# Fitting a two-helix minibinder to a radical SAM protein

A histidine sits midway along one helix of the target, a radical SAM protein from Bacillota, with oily side chains and polar ones for neighbours. That helix and several nearby loops formed the site for a 63-residue minibinder. All structures and outcomes here were computed, and none was measured in an experiment.

Target: MKNFDKEQYESDFNSLHHILNMYQRNHLFQDATPLTLSFLVTNRCNLRCKHCFNHDVDKSLIEKVRKELTLDEIEKMSKSMGFFLNALLCGGEPFLREDLYEIVRLFRMNNHAKAFSSSTNGQLTDKIIKQMEHISNYSKYENYSLNFSFEGFENENDEIRGKGTFKKSIETWNECKKLNKIYGNIIQNVVVTMNSVNQETLPDFFKWVYETLKPDSVMMLLVRQSPRGGEYLKEVEPKNYENARKILEQYTLQGLNGRCDKPTTYIPASQYYYTNRTLKSGKREFMCYAGKHGAFIDFDGEVNVCEVFNDVTCNNKPVSMGNLRDYDMDFIKLWNSEQALKVKNMVNRHKVCEQCTHETEGILPSLYFEPNFFGIESIESNK

Starting binder: GREEFFAELDRQNEERMEKLLSAILEAAERGDKEGYRRELEKYLEFNREMFRAIEEFVERERR

Computed backbone of the complex, before any changes:
Amino acid sequence: MKNFDKEQYESDFNSLHHILNMYQRNHLFQDATPLTLSFLVTNRCNLRCKHCFNHDVDKSLIEKVRKELTLDEIEKMSKSMGFFLNALLCGGEPFLREDLYEIVRLFRMNNHAKAFSSSTNGQLTDKIIKQMEHISNYSKYENYSLNFSFEGFENENDEIRGKGTFKKSIETWNECKKLNKIYGNIIQNVVVTMNSVNQETLPDFFKWVYETLKPDSVMMLLVRQSPRGGEYLKEVEPKNYENARKILEQYTLQGLNGRCDKPTTYIPASQYYYTNRTLKSGKREFMCYAGKHGAFIDFDGEVNVCEVFNDVTCNNKPVSMGNLRDYDMDFIKLWNSEQALKVKNMVNRHKVCEQCTHETEGILPSLYFEPNFFGIESIESNK
Amino acid sequence: GREEFFAELDRQNEERMEKLLSAILEAAERGDKEGYRRELEKYLEFNREMFRAIEEFVERERR
């Protein structure tokens, strides 16, 4: 392969093999902390995006929302947990939480977590820059992934996220680029949720993103759960998804020209390949490991196997593993409770899992067992 | 126990893992796309075998 760096490949491969071992060995034991944590640090948000599934994010109700976990509660929880690999610190808008950098610090100190990410709507420039400055300065040798949510060009984006939001996000994007020239440890990505409004223009938008914004990566999601603006937003044609994913694959592999020399390059391609097959067939083709490899923690300490299960009911009651506050913030005790085991047993058996395209809490680890994990079949070579 | 099981599993498969990685690196270095794919498939099967062995160990511990 052209420009193959054997030493770098060997290092990357050994890192992936080590990660795989952690997934294989950790999740089967009762005392194991899940390796992937999705934590909604707040349910507050400054926008009311049409595709959002968080119905409690009404600005008029902010003061009436259930109480967020305090930093002291989060510290207690972190001390009850062992090592975990990565944390997705999200919410409504995570940068409304002014102590976000302290949460990062706690997980690094107590759990040795290495990989952190947050998605942002990009509107709160000063808050975002202030928090990112703290995070970047505190942890100079560790990267933080900042995922800017865009829903297409200005017209499509602003239809979904609100008037003026595209321009403001670009402003914040540029300010973060300036900050990153100082610190060098911000991974700055674009995340797009394909929907009925933007599905046909995303190939052109992705080209523009790569050529103009020059992000570290671009991720594509699907609208899921119950979007605020209506179910029509979920009406995505598999052909449009396929067209868009092929553009992402071309740019993700830019400069590779038939190379398969970086094992981690294929994880996004494998996700898009299987998502496309699920859209075409209506059936998910792989085992989900939510409730084993990954956990979801809501802003108020409610725990589930994944974010999608927040919409699941059983006997007209919301499905939940329980609330951390009822367990004195002891995550492992909650995680291994009788109720938690009942919820874990619903994974792969509940109809919500049958067509699921959710990629974070449970799907990524399962890709380690698929022939396409390294992207061989999902990266079309046209040979 | 658990630590003993994993230490033994690692010892039993150390040489196999080294051979798998070497074959992958050689195929990638020479630009052999089909060879690279074949060797990578062997690595994926090796991982499935390891996962199955771990599952069997956990099943025995529950009994």

The histidine is target H17. In the starting model it lay against M17 on the binder's first helix and Y43 on its second. Each mutant was built from the working design, the best one so far, and compared with it.

## R2->I + D10->W + M17->H

R2->I + D10->W + M17->H was predicted to weaken binding. Along the binder's first helix, R2 had rested on target F29, D10 had formed a salt bridge with target R25, and M17 had touched target F13 and H17. Tryptophan cannot supply the aspartate's charge, but the mutant had no reliable pose, and no single replacement could be blamed.

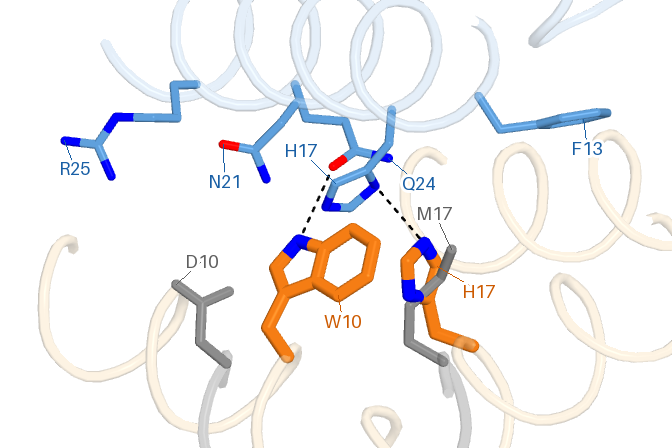
D10->W and M17->H near target F13, H17 and R25, with old side chains gray, new ones orange and target residues blue. In every panel, a dashed line is a polar contact in that particular model; the description keeps to bonds found in a majority of the models.

## R2->K

R2->K was expected to reduce affinity, despite preserving the positive charge. Arginine's flat tip may suit the ring of target F29 better than lysine's compact amine, although the mutant's placement was too uncertain to confirm this.

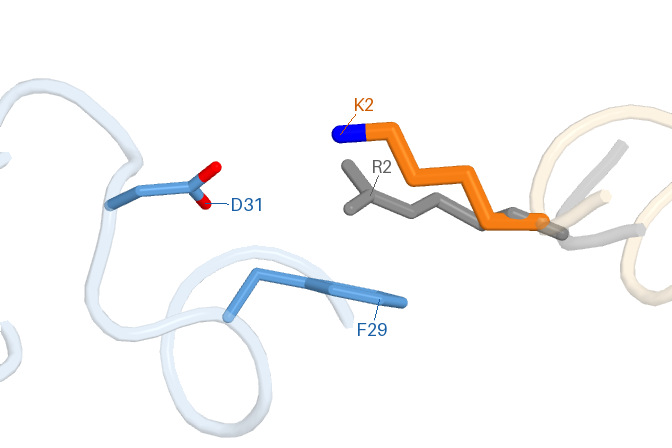
R2->K beside target F29 and D31.

## F6->N + F57->Q

F6->N + F57->Q was predicted to be very harmful. Binder F6 had lain against target R25 and F29, while F57, on the second helix, had no consistent contact. No dependable pose emerged. Trading aromatic rings for polar amides plausibly removed useful nonpolar surface.

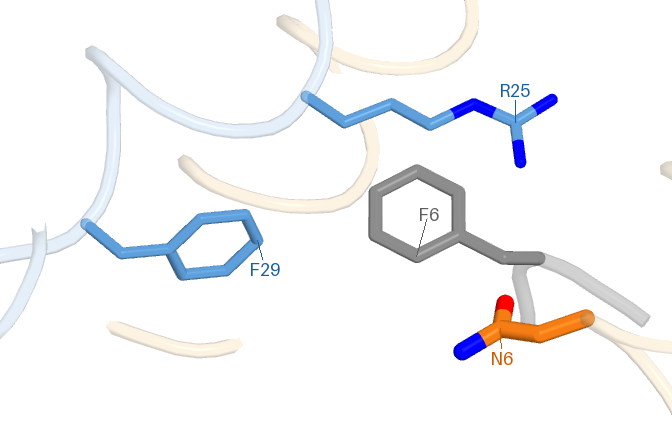
F6->N near target R25 and F29, superimposed on the earlier design's pose.

## E29->Y

On its own, E29->Y was expected to reduce affinity sharply. Binder E29, near the end of the first helix, had touched target F4 and paired with the positive charge of target K6. The mutant could not be placed with confidence, but losing that salt bridge is a likely cause.

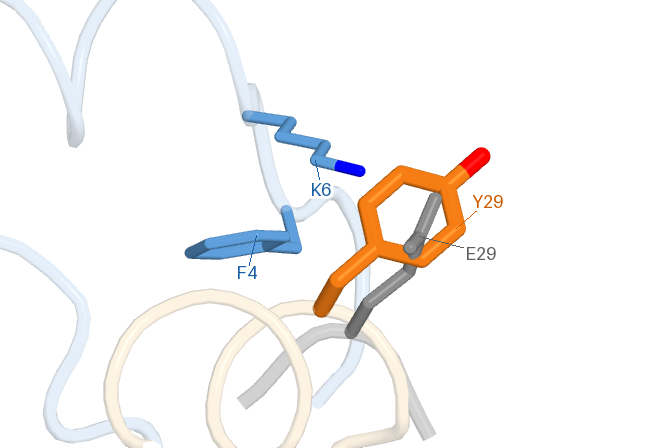
E29->Y beside target F4 and K6, overlaid on the earlier design's pose.

## R2->F + Y43->K + N47->F

A large loss of binding was predicted for R2->F + Y43->K + N47->F. Binder Y43 had nestled among target F13, H17 and L20, with a hydrogen bond to H17, and N47 had made a backbone hydrogen bond with target Q24. Lysine would cover that patch poorly. However, R2 also changed and the pose was unresolved, so the cause remained open.

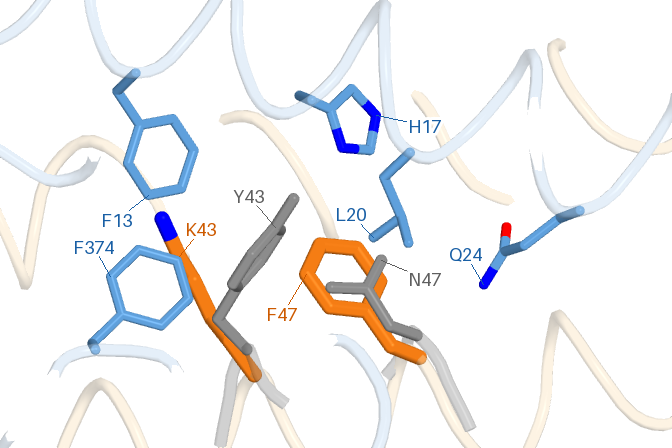
Y43->K and N47->F near target F13, H17, L20 and Q24, shown on the earlier design's pose.

## E29->A + Y36->D

E29->A + Y36->D was predicted to be harmful. Alanine gave up the charge facing target K6. On the second helix, aspartate replaced a ring that had touched target Y9 and C260 and hydrogen-bonded to Y9. Either loss could have mattered, and the model offered no trustworthy pose.

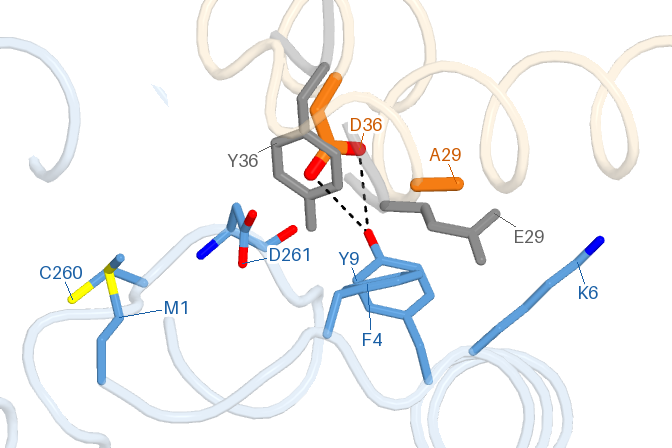
E29->A and Y36->D among target F4, K6, Y9 and C260.

## E29->Q + G31->V

E29->Q + G31->V was expected to weaken binding greatly. Glutamine kept glutamate's shape without its charge, again ruling out a salt bridge to target K6. Binder G31 had no steady target contact, but valine may have strained the loop between the helices. With the pose uncertain, both explanations were tentative, and the starting sequence remained the working design.

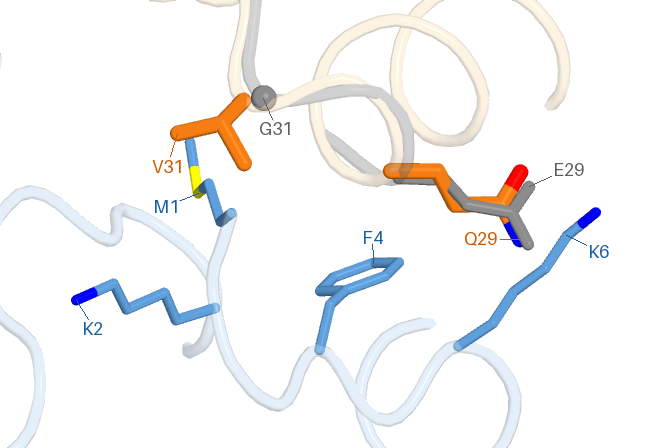
E29->Q and G31->V near target F4 and K6, placed on the earlier design's pose.

## N13->E + K33->W + Y36->F

N13->E + K33->W + Y36->F was predicted to strengthen binding. On the first helix, N13 had lacked a regular partner, whereas E13 hydrogen-bonded to target H17 and N21 and formed a salt bridge with target R25. An acid suits that cluster of hydrogen-bond donors.

Binder K33 had touched target G258, and W33 lay against target R259 and C260 instead. Binder F36 stayed on target Y9 but lost the hydrogen bond and the C260 contact. The gain belonged to the group, and all three replacements entered the working design.

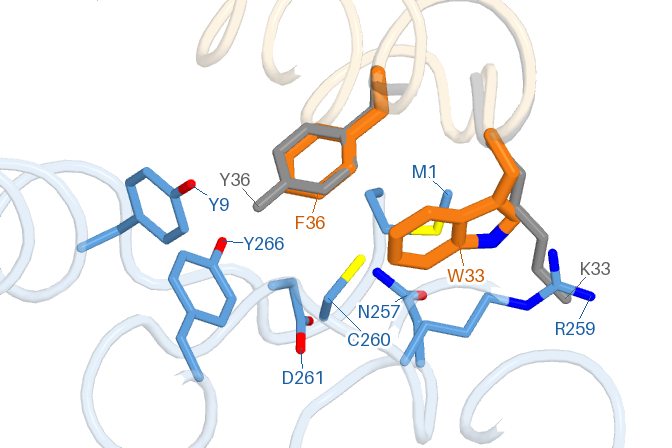
K33->W and Y36->F near target Y9, R259 and C260.

## F6->L + M50->K

F6->L + M50->K was expected to enhance affinity substantially. Binder F6 had contacted target R25 and F29, while L6 settled on target L28, which binder F57 now reached too. On the second helix, M50 had only grazed target Q24, but K50 donated a hydrogen bond to target N21.

Better matching may explain the result, with leucine meeting leucine and an amine meeting an amide. Neither replacement was tested alone, and both were carried forward.

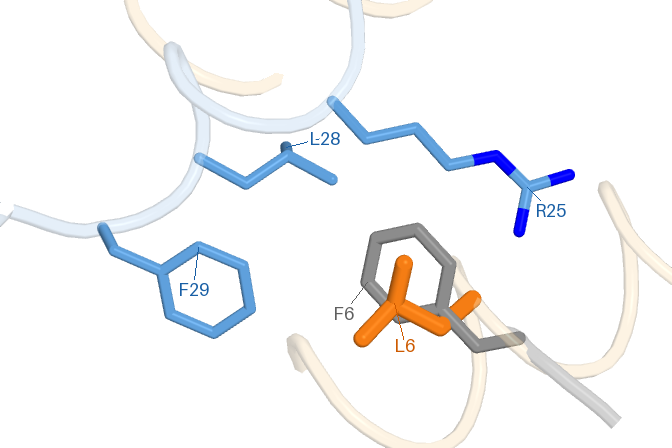
F6->L beside target R25, L28 and F29.

## W33->K + N47->W

For W33->K + N47->W, the prediction was much weaker binding. Binder W33 had no persistent contact in the working design by then, whereas N47 touched target L20 and kept its backbone hydrogen bond with target Q24. Tryptophan may have been too bulky there, though no convincing pose was available to show it.

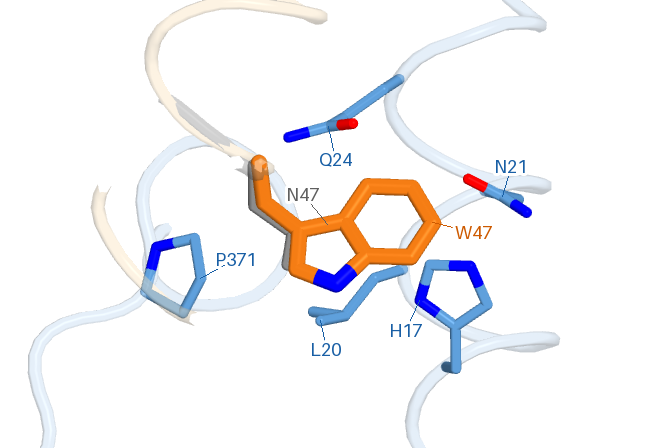
N47->W near target L20 and Q24, superimposed on the earlier design's pose.

## D10->E + I24->T

D10->E + I24->T was expected to reduce affinity markedly. Although still acidic, binder E10 did not keep D10's salt bridge with target R25. Binder I24 had lain against target Y9 and F13, while the smaller, polar T24 touched and hydrogen-bonded to Y9 but lost F13.

The binder also shifted. Its E3 took over R25 and reached target F29, its R2 met target L28, and its E29 stopped packing against target K6. These new contacts apparently did not make up for the losses.

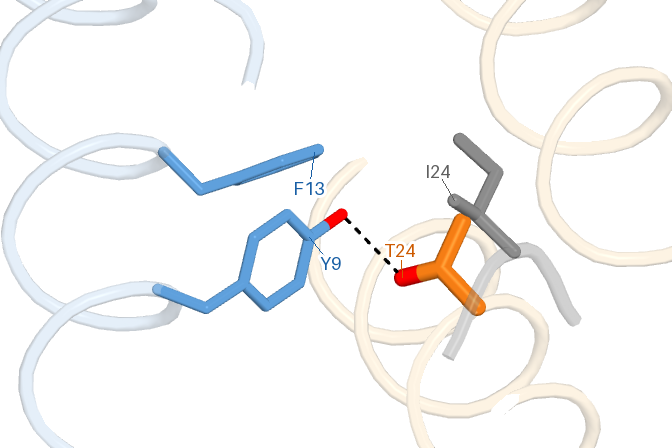
I24->T beside target Y9 and F13.

## E13->N

Restoring the original asparagine with E13->N was predicted to weaken binding. Binder E13 had touched target H17 and hydrogen-bonded to target N21, but N13 held neither. Binder D10 also lost target R25, while binder L21 and I24 lost target E10 and Y9, respectively. New salt bridges, from binder R2 to target D31 and binder E3 to target R25, evidently did not compensate.

This isolated replacement supported keeping the glutamate, perhaps because it helped seat the whole first helix.

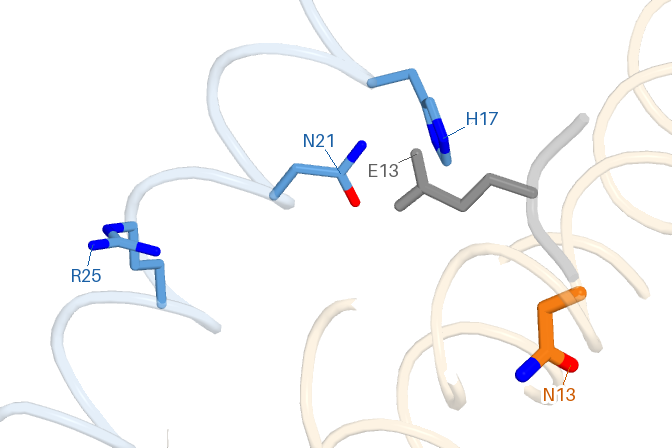
E13->N near target H17, N21 and R25.

## R2->L + N47->W + V58->M

R2->L + N47->W + V58->M was predicted to be severely harmful, and yielded no credible pose. It removed binder R2 from target F29 and lengthened the side chain at binder position 58, which had rested on target L28. It also put another large ring at binder position 47, beside target L20 and Q24. Crowding would fit every aromatic tried there, but each came with other replacements.

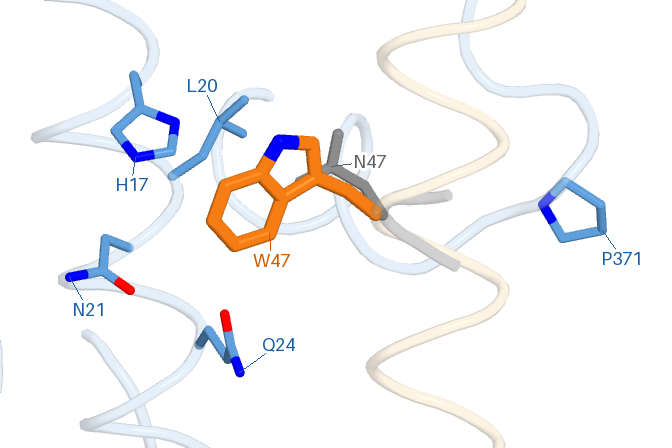
N47->W among target H17, L20, Q24 and P371.

## A28->G

A28->G was expected to enhance affinity. Binder A28, late in the first helix, had pressed against target F4, and glycine only brushed it. Meanwhile, binder W33 and F36 both gained contact with F4. Removing a methyl group may have made room for the rings to gather, outweighing glycine's usual cost to a helix. The replacement was kept.

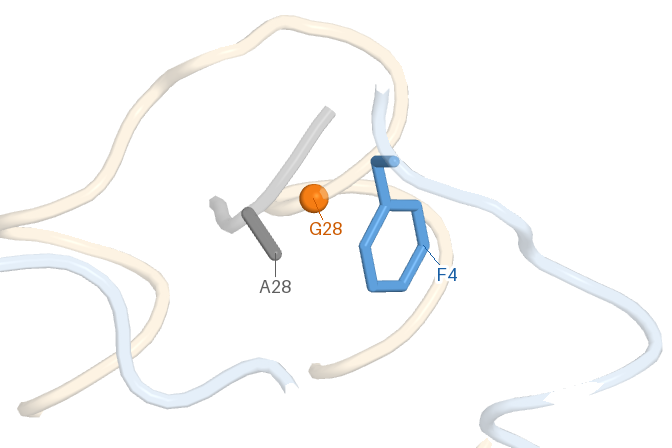
A28->G beside target F4.

## What this target wants from a binder

The best design carried F6->L + N13->E + A28->G + K33->W + Y36->F + M50->K. It was predicted to bind far more strongly than the start, with a confidently modelled interface.

Final binder: GREEFLAELDRQEEERMEKLLSAILEAGERGDWEGFRRELEKYLEFNREKFRAIEEFVERERR

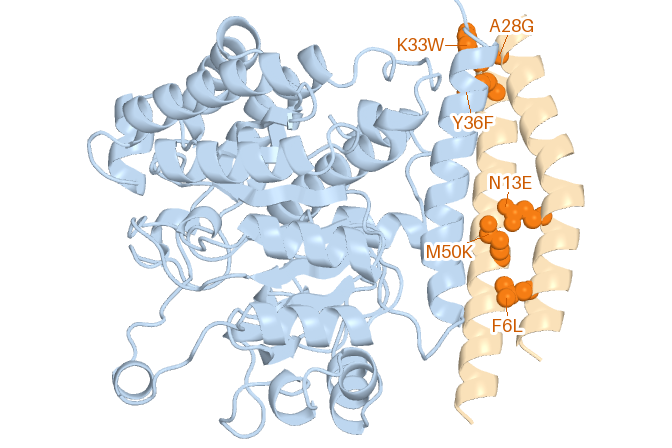
The final complex, with the target pale blue, the binder pale orange and side chains that differ from the start as orange spheres.

The predictions favored nonpolar cover at both ends of the site. At one end, binder F5, L6, I54, F57 and V58 surrounded target L28. At the other, a glycine at binder position 28 accompanied aromatic rings at 33 and 36 against target F4. Between them, binder L21, I24 and L25 lined the target helix around Y9 and F13, and binder Y43 covered target F13, H17 and L20. Binder L40, L44 and F51 met the aromatic stretch from target F369 to F374, though these positions were never varied.

The preferred polar residues had specific partners: binder D10 with target R25, E13 with target H17, E29 with target K6, and K50 with target N21 and Q24. Single replacements supported glutamate at binder positions 13 and 29, and arginine over lysine at position 2, against target F29.

The predictions therefore argued against removing those glutamates or that arginine. Less directly, since these replacements came in groups, they discouraged large rings at binder position 47, changes to D10, and polar or charged substitutes for the nonpolar surface at binder positions 6, 24, 36 and 43.